Designing an antibody Fv against the phosphocarrier protein HPr

The target is the bacterial phosphocarrier protein HPr: MHQRTVAVGSRSGLHARPASLFVKAATQQPVKVTIGRDGESAVDARSLLSVLALGALHGESVVLTAEGDGAEAAVEELATLLLRDLDATP

The starting Fv, with its heavy (HC) and light (LC) chains each numbered sequentially: VH: QVQLVQSGAEVKKPGASVKVSCKASGYIVDDDSYHWVRQAPGQGLEWMGWIRALFGTTNYAQKVQGRVTMTADTSTSTAYMDLRSLRSDDTAVYYCARDIGLISMAVWGQGTTVTVSS VL: DIVMTQTPLSLSVTPGQPASISCKSSQSLNLLDVILSLYWYLQKPGQPPQLLIYETSNRFSGVPDRFSGSGSGTDFTLKISRVEAEDVGIYYCMQNIGIQFTFGQGTKVEIK

Structure prediction before any mutation:
Amino acid sequence: MHQRTVAVGSRSGLHARPASLFVKAATQQPVKVTIGRDGESAVDARSLLSVLALGALHGESVVLTAEGDGAEAAVEELATLLLRDLDATP
Amino acid sequence: QVQLVQSGAEVKKPGASVKVSCKASGYIVDDDSYHWVRQAPGQGLEWMGWIRALFGTTNYAQKVQGRVTMTADTSTSTAYMDLRSLRSDDTAVYYCARDIGLISMAVWGQGTTVTVSS
Amino acid sequence: DIVMTQTPLSLSVTPGQPASISCKSSQSLNLLDVILSLYWYLQKPGQPPQLLIYETSNRFSGVPDRFSGSGSGTDFTLKISRVEAEDVGIYYCMQNIGIQFTFGQGTKVEIK
């Protein structure tokens, strides 16, 4: 099991485009990753509707969790993505 | 700018293996994803897989699963694709490609011709 | 795997005239209202592919504004408003919504 807590970097939080980018990245990982608030039930990071329902705000901390081979890489890659301001254009 | 330079052409017998290298140079920021894409003579592009160099995470196309190994050496900024048990229908140009940020396969190498013949 | 189907497979265009290439996916590429997973590449004769359009409609750096992409769901289009001699080559759409990336079969564009 690998677990990491990160603050949401996107100015608008995990909605619309930031959530869609996160869910796409989660779907491309070799293992299932869950996301949730500390002390609460986690949701499947591959489910866009569940991630949107989480409603994580800018600056709010969330916990990413995964198990199995490749769990560390999956969690760290998604954590890095969450730390970016995904509302910023390239 | 980022540039990708691949190893030279290879001629192989059926049953052999080939290992193609792809060296990245220039300024590289925020991304370590390499893709391999091949193109048989007169045919379209076929995605073979990707590797994320930092952790060595790989994802292979189903058609080549079990015969391909992708590796990377972050100290030399070089990605490798090893294709085993070669068949005549593996004859193709093999391209490496690299992401820029969240943009997939934004930079491409010059290609490596691999010919598999008796 | 998501199958990407391009039409036409070949077209011959008078210089200065428009061209349009269709790409249809076997599954929707939407994430709600957002389409992040449809790309267009051009392979000029004797060259590796080059990126033209990312995320359905965004032109990559250095791509002329005569190229435009659009679409949603399963139906996507690349348009060239005025074809020039340097636009000759094979155009590919590509999807990366899932873990298996797939290309269309390609559309060869020639000048007649």

Every structure and effect here comes from comparing computed predictions of the interface, and none is measured.

Trial 1. We begin with LC G98Q and I99N in CDR-L3, where the glycine grazes target Q28 and the isoleucine rests against it. The variant is predicted to be a weaker binder than the starting Fv, which remains our parent sequence. Both new residues meet target Q28 much as before, so the contacts don't explain the loss.

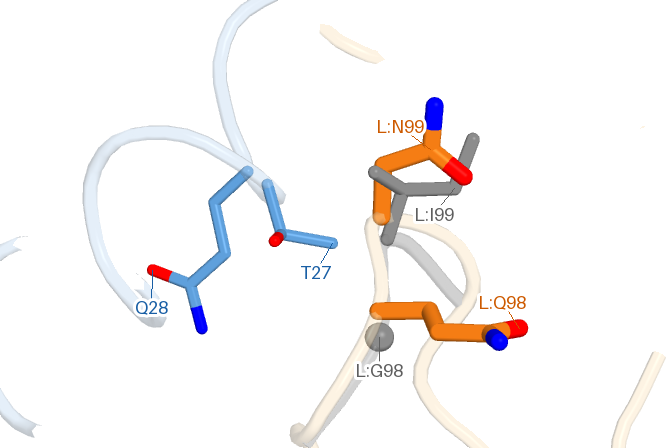
LC I99N and G98Q with target T27 and Q28, showing old side chains in gray, new ones in orange and target residues in blue. Each close-up shows one of several predicted models, with close polar atoms joined by dashes; a bond that most other predictions lack is treated as absent in the text.

Trial 2. Next come HC L54Y and LC I97L. The HC leucine has no steady partner, while the LC isoleucine brushes target K24 and Q28. With these substitutions, binding is expected to be better, and both enter the parent sequence. HC Y54 also lacks a partner and LC L97 only skims target Q28, leaving the gain unexplained.

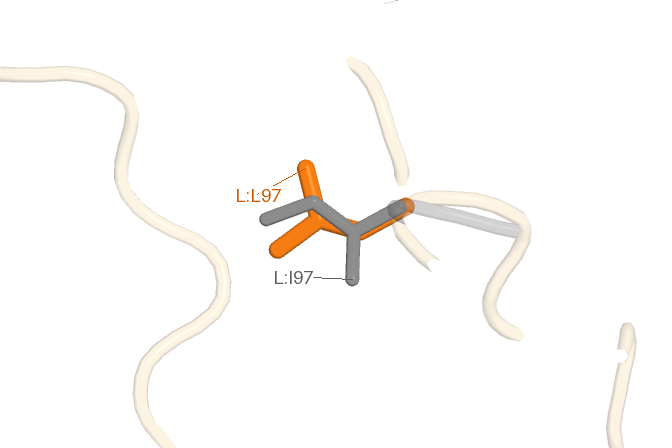
LC I97L, with no target residue near enough to draw.

Trial 3. We combine HC G101D with LC L32G, V34D and G98Q. HC G101, in CDR-H3, just reaches target R84. In CDR-L1, LC L32 lies against target L48 and L52, and LC V34 against target S20, while LC G98 grazes target Q28. Predicted affinity rises above that of the parent sequence, and we keep all four. HC D101 forms a salt bridge with target R84 and meets P90, and LC D34 hydrogen-bonds to target S20. LC positions 32 and 98 largely withdraw. Elsewhere, HC D31 also pairs with target R84, and HC T57 bonds to target E77. Matching carboxylates to an arginine and a hydroxyl plausibly helps, though no substitution is tested alone.

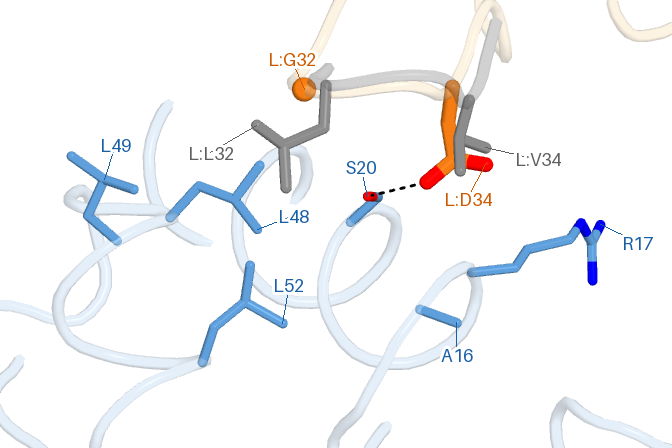
LC V34D and L32G with target A16, R17, S20, L48, L49 and L52.

Trial 4. Now we try LC L36Y, L97Q and F101Q. LC L36 covers target R17, S20 and L21, with a backbone hydrogen bond to K24. The LC L97 backbone bonds to target Q28, which LC F101 brushes. This variant is modelled as a much weaker binder, and we drop it. The backbone bonds survive, but LC Y36 misses target L21 and LC Q101 has no steady contact. Replacing hydrophobic side chains with glutamines may also unsettle CDR-L3.

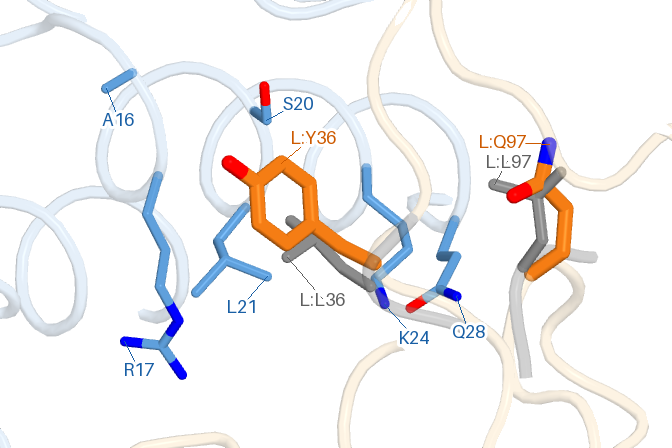
LC L36Y and L97Q with target A16, R17, S20, L21, K24 and Q28.

Trial 5. Consider HC D101W with LC L31M, D34S and S37V. HC D101 holds target R84 and P90, and LC L31 spans target S20, V23 and K24. LC D34 and S37 hydrogen-bond to target S20 and K24, respectively. If we make these changes, binding is expected to be far poorer, so the parent sequence stands. The tryptophan lies against target A88 and P90, the methionine loses target S20, the serine only grazes it, and the valine touches target K24 without bonding. LC N96 loses its bond to that lysine too. Nonpolar contact seems a poor exchange for these polar interactions.

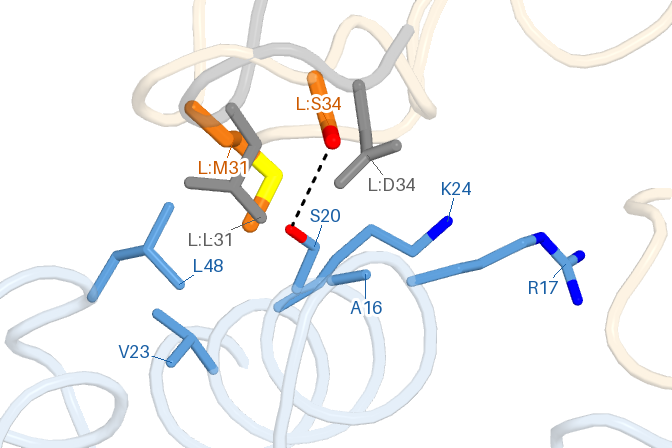
LC L31M and D34S with target A16, R17, S20, V23, K24 and L48.

Trial 6. Here we make HC F55L with LC S37T and F101M. HC F55, in CDR-H2, lies along a target helix at A73, E76 and E77. LC S37 bonds to target K24, and LC F101 skims target Q28. Computed affinity sinks far below that of the parent sequence, which we retain. The leucine loses target A73, the methionine has no steady partner, and neither LC T37 nor N96 bonds to target K24. Threonine keeps a hydroxyl, but its extra methyl may disturb the arrangement around the lysine.

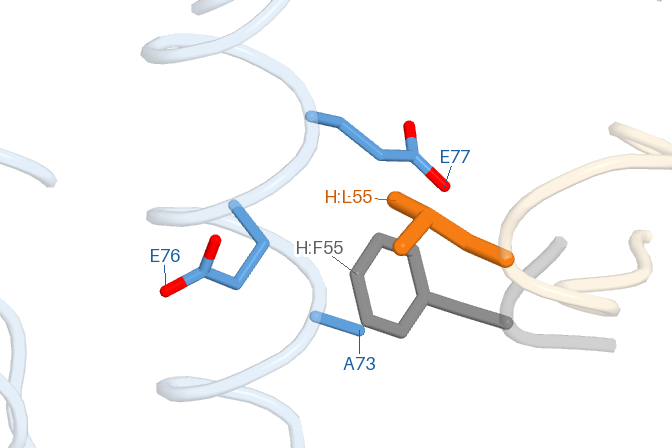
HC F55L with target A73, E76 and E77.

Trial 7. We turn to HC T57S and LC I35L. The threonine hydrogen-bonds to target E77, and the isoleucine makes no lasting contact. The variant is predicted to bind neither more strongly nor more weakly, and the parent sequence stays. HC S57 preserves the bond, presumably because the hydroxyl is what it requires, and LC L35 remains unengaged.

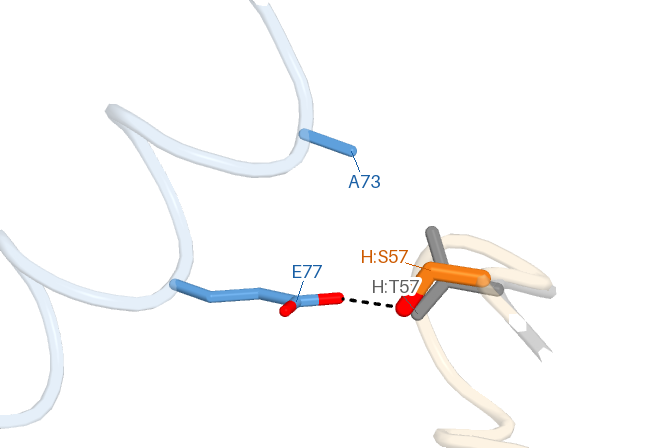
HC T57S with target A73 and E77.

Trial 8. Take LC Y54F, N96H and L97V. LC Y54, in the framework, brushes target P90. LC N96 hydrogen-bonds to target K24, and both it and LC L97 make backbone bonds to target Q28. With these changes, binding is expected to be far poorer, and we discard them. The variant cannot be placed reliably on the target, so its contacts are unknown. One guess is that histidine's ring fits badly beside the lysine.

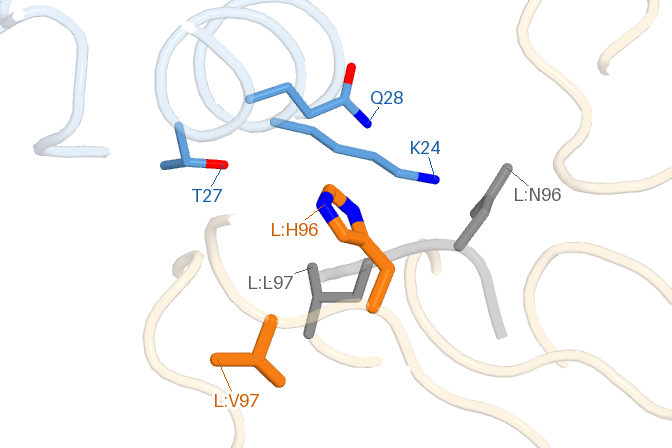
LC N96H and L97V with target K24, T27 and Q28.

Trial 9. Now HC D101G and LC D34V restore starting residues, alongside LC N96G. The outgoing side chains bond to target R84, S20 and K24, respectively. Predicted affinity falls far below that of the parent sequence, so we keep none. HC G101 and LC V34 scarcely reach their partners, and LC G96 retains only its backbone bond to target Q28. The lost polar interactions probably account for the fall, though we cannot apportion it.

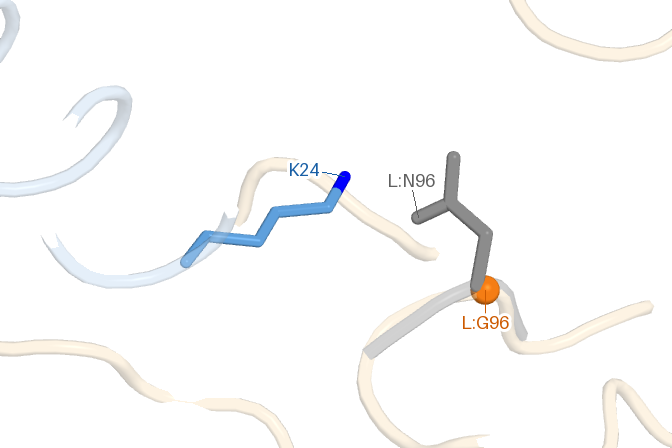
LC N96G with target K24.

Trial 10. We pair HC D31F with HC F55L. The aspartate, in CDR-H1, forms a salt bridge with target R84, and HC F55 covers target A73, E76 and E77. The variant is the weaker binder in the prediction and is set aside. HC F31 rests against target T80 and R84 without a charge pair, and HC L55 again misses target A73. Leucine may cover this helix less well than a flat ring, but either substitution could contribute.

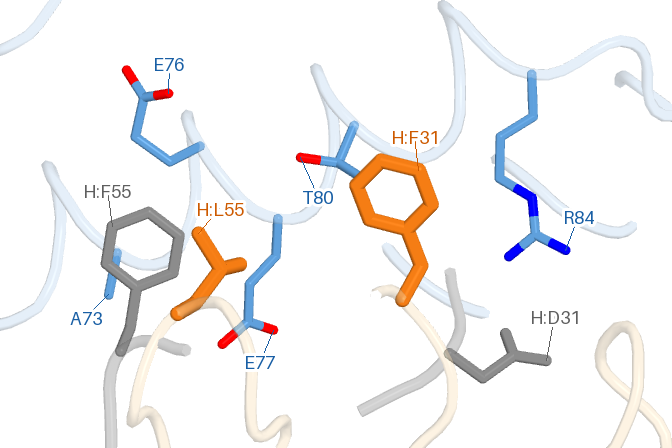
HC F55L and D31F with target A73, E76, E77, T80 and R84.

Trial 11. Next are HC D31Y, HC R52K and LC N96D. HC D31 and R52 form salt bridges with target R84 and E77, respectively, while LC N96 bonds to target K24 and Q28. If we make all three, binding is expected to be better, and this becomes the parent sequence. HC Y31 trades its salt bridge for contact with target T80, and HC K52 lies against target E77, keeping the charge pair. LC D96 keeps the backbone bond to target Q28 and now forms a salt bridge with K24. That charge match may contribute to the gain, which comes even as LC D34 leaves target S20 and HC T57 loses its bond to target E77.

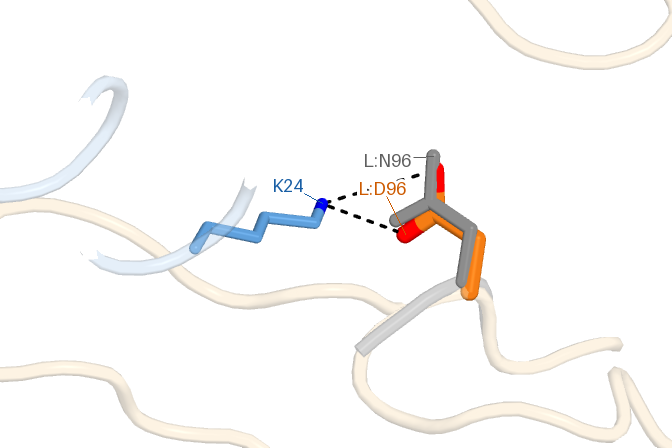
LC N96D with target K24.

Trial 12. We try LC G32S and D96E. The glycine lightly touches target S20 and L48, and the aspartate holds target K24 and Q28. Modelled affinity drops below that of the parent sequence, which stands. Yet LC S32 gains a hydrogen bond to target S20, and LC E96 preserves the aspartate's interactions. The contacts don't explain this result, although the longer glutamate might fit less comfortably.

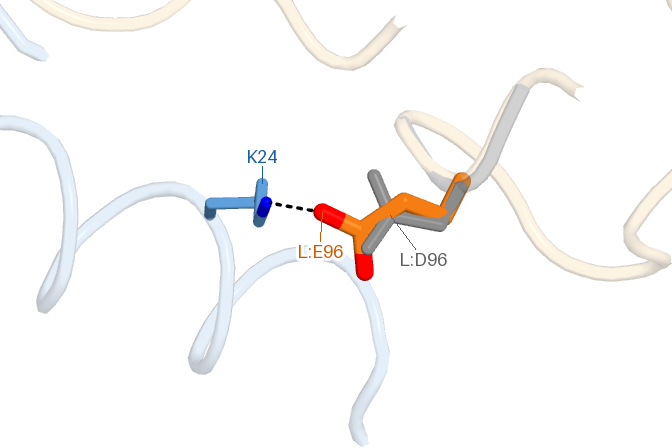
LC D96E with target K24.

Trial 13. Consider HC F55R and L102I. The phenylalanine now sits over target E76, E77 and T80, and the CDR-H3 leucine against target L81, R84 and T89. This variant is predicted to be the weaker binder, and we leave it. HC R55 touches target A73 and forms a salt bridge with E76, but gives up E77 and T80. HC I102 meets only target P90. The new charge pair apparently fails to repay the lost packing.

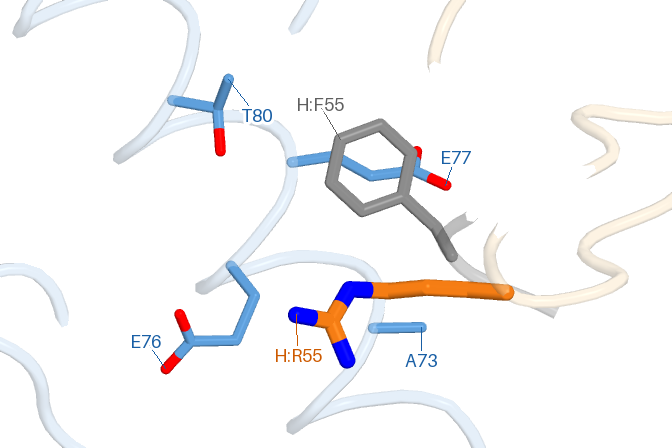
HC F55R with target A73, E76, E77 and T80.

Trial 14. Here HC L102W joins LC L31Y, D34S and E55W. HC L102 contacts target L81, R84 and T89, and LC L31 target S20, V23 and K24. LC D34 meets target A16 and R17, while LC E55, in CDR-L2, forms a salt bridge with that arginine. With this set, binding is expected to be poorer, so it is not kept. HC W102 bonds to target E77 and covers T80, L81 and R84. LC Y31 touches target V23 and bonds to the target R46 backbone, LC S34 bonds to target S20, and LC W55 lies against target R17 and L21. Losing the salt bridge may outweigh these new hydrogen bonds.

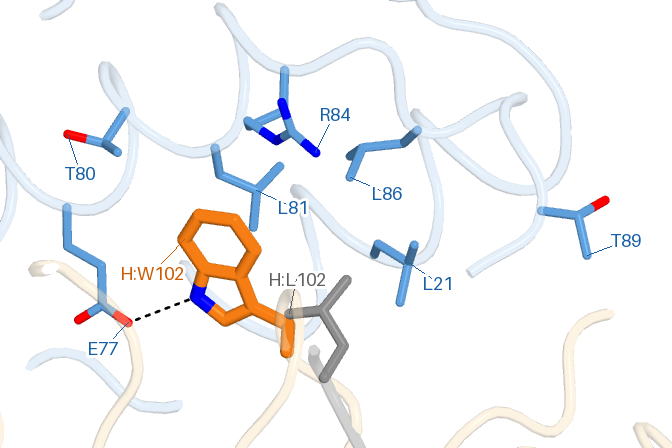
HC L102W with target L21, E77, T80, L81, R84, L86 and T89.

Trial 15. We combine HC T57E and I103L with LC I35S and S37T. HC T57 grazes target A73 and E77, and HC I103 rests on target P90. LC I35 now covers target S20, L21 and K24, and LC S37 bonds to that lysine. Computed affinity sinks far below that of the parent sequence, which we retain. HC L103 still meets target P90, but HC E57, against target A73, brings its negative charge close to E77. LC S35 disengages, and LC T37 again fails to bond to target K24. Repulsion, lost packing and the missing bond could all contribute.

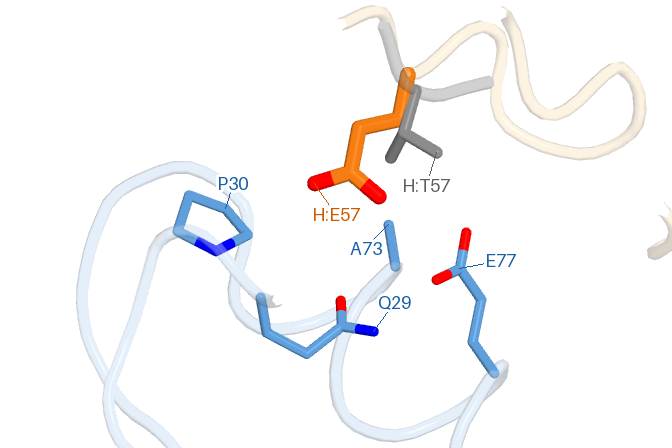
HC T57E with target Q29, P30, A73 and E77.

Trial 16. We make HC F55I with LC L31Y and D96A. HC F55 covers target E76, E77 and T80, LC L31 covers target S20, V23 and K24, and LC D96 holds target K24 and Q28. The variant is predicted to be a much weaker binder and is dropped. No dependable arrangement of the complex emerges, so we can only suspect the loss of the aromatic ring and of the lysine's charge partner.

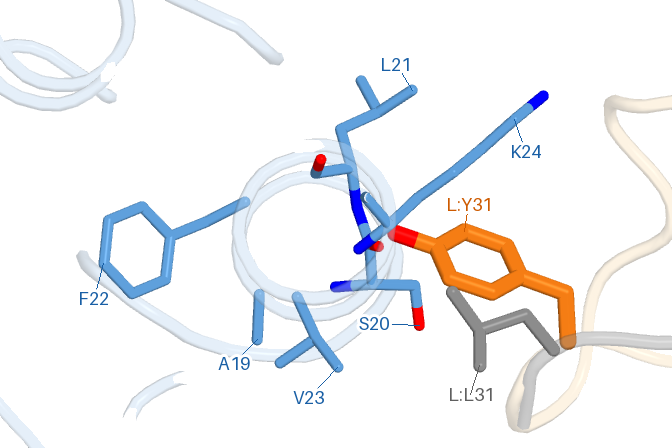
LC L31Y, laid onto the pose of the parent sequence, with target A19, S20, L21, F22, V23 and K24.

The best design is therefore the one from trial 11, carrying HC D31Y, R52K, L54Y and G101D with LC L32G, V34D, N96D, I97L and G98Q. Its interface is modelled with confidence, and it is predicted to bind far better than the starting Fv.

Its sequence is: VH: QVQLVQSGAEVKKPGASVKVSCKASGYIVDYDSYHWVRQAPGQGLEWMGWIKAYFGTTNYAQKVQGRVTMTADTSTSTAYMDLRSLRSDDTAVYYCARDIDLISMAVWGQGTTVTVSS VL: DIVMTQTPLSLSVTPGQPASISCKSSQSLNLGDDILSLYWYLQKPGQPPQLLIYETSNRFSGVPDRFSGSGSGTDFTLKISRVEAEDVGIYYCMQDLQIQFTFGQGTKVEIK

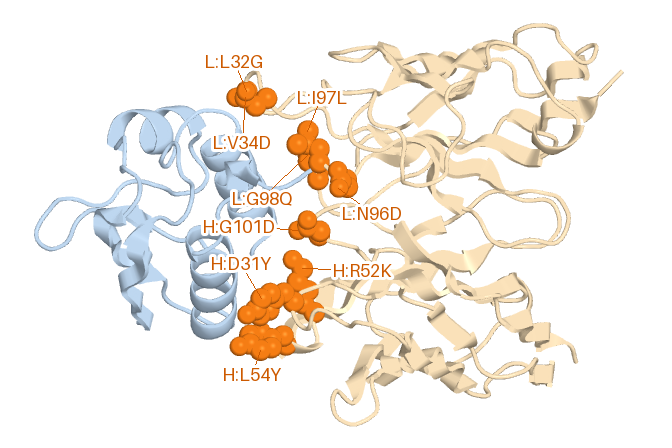
The whole final complex, with the target pale blue, the binder pale orange and side chains that differ from the start as orange spheres.

So what does HPr want from a binder? Since substitutions come in groups, our reading of each position is an inference. The predictions favor complementary charges: aspartate at LC 96 for target K24, aspartate at HC 101 for target R84, glutamate at LC 55 for target R17, and a basic residue at HC 52 for target E77. Serine at LC 37 also holds target K24, while the CDR-L3 backbone and LC I99 engage target Q28.

Around these, the predictions favor closely fitting aromatic and aliphatic side chains: HC F55 and Y31 along target E76 to T80, HC L102 at target L81, HC I103 at target P90, and LC L31 and I35 along target S20 to K24. They argue against an acid at HC 57, a branched residue at LC 37, or replacing HC F55. Above all, every variant that gives up side-chain bonding to target K24 is predicted to bind far more weakly.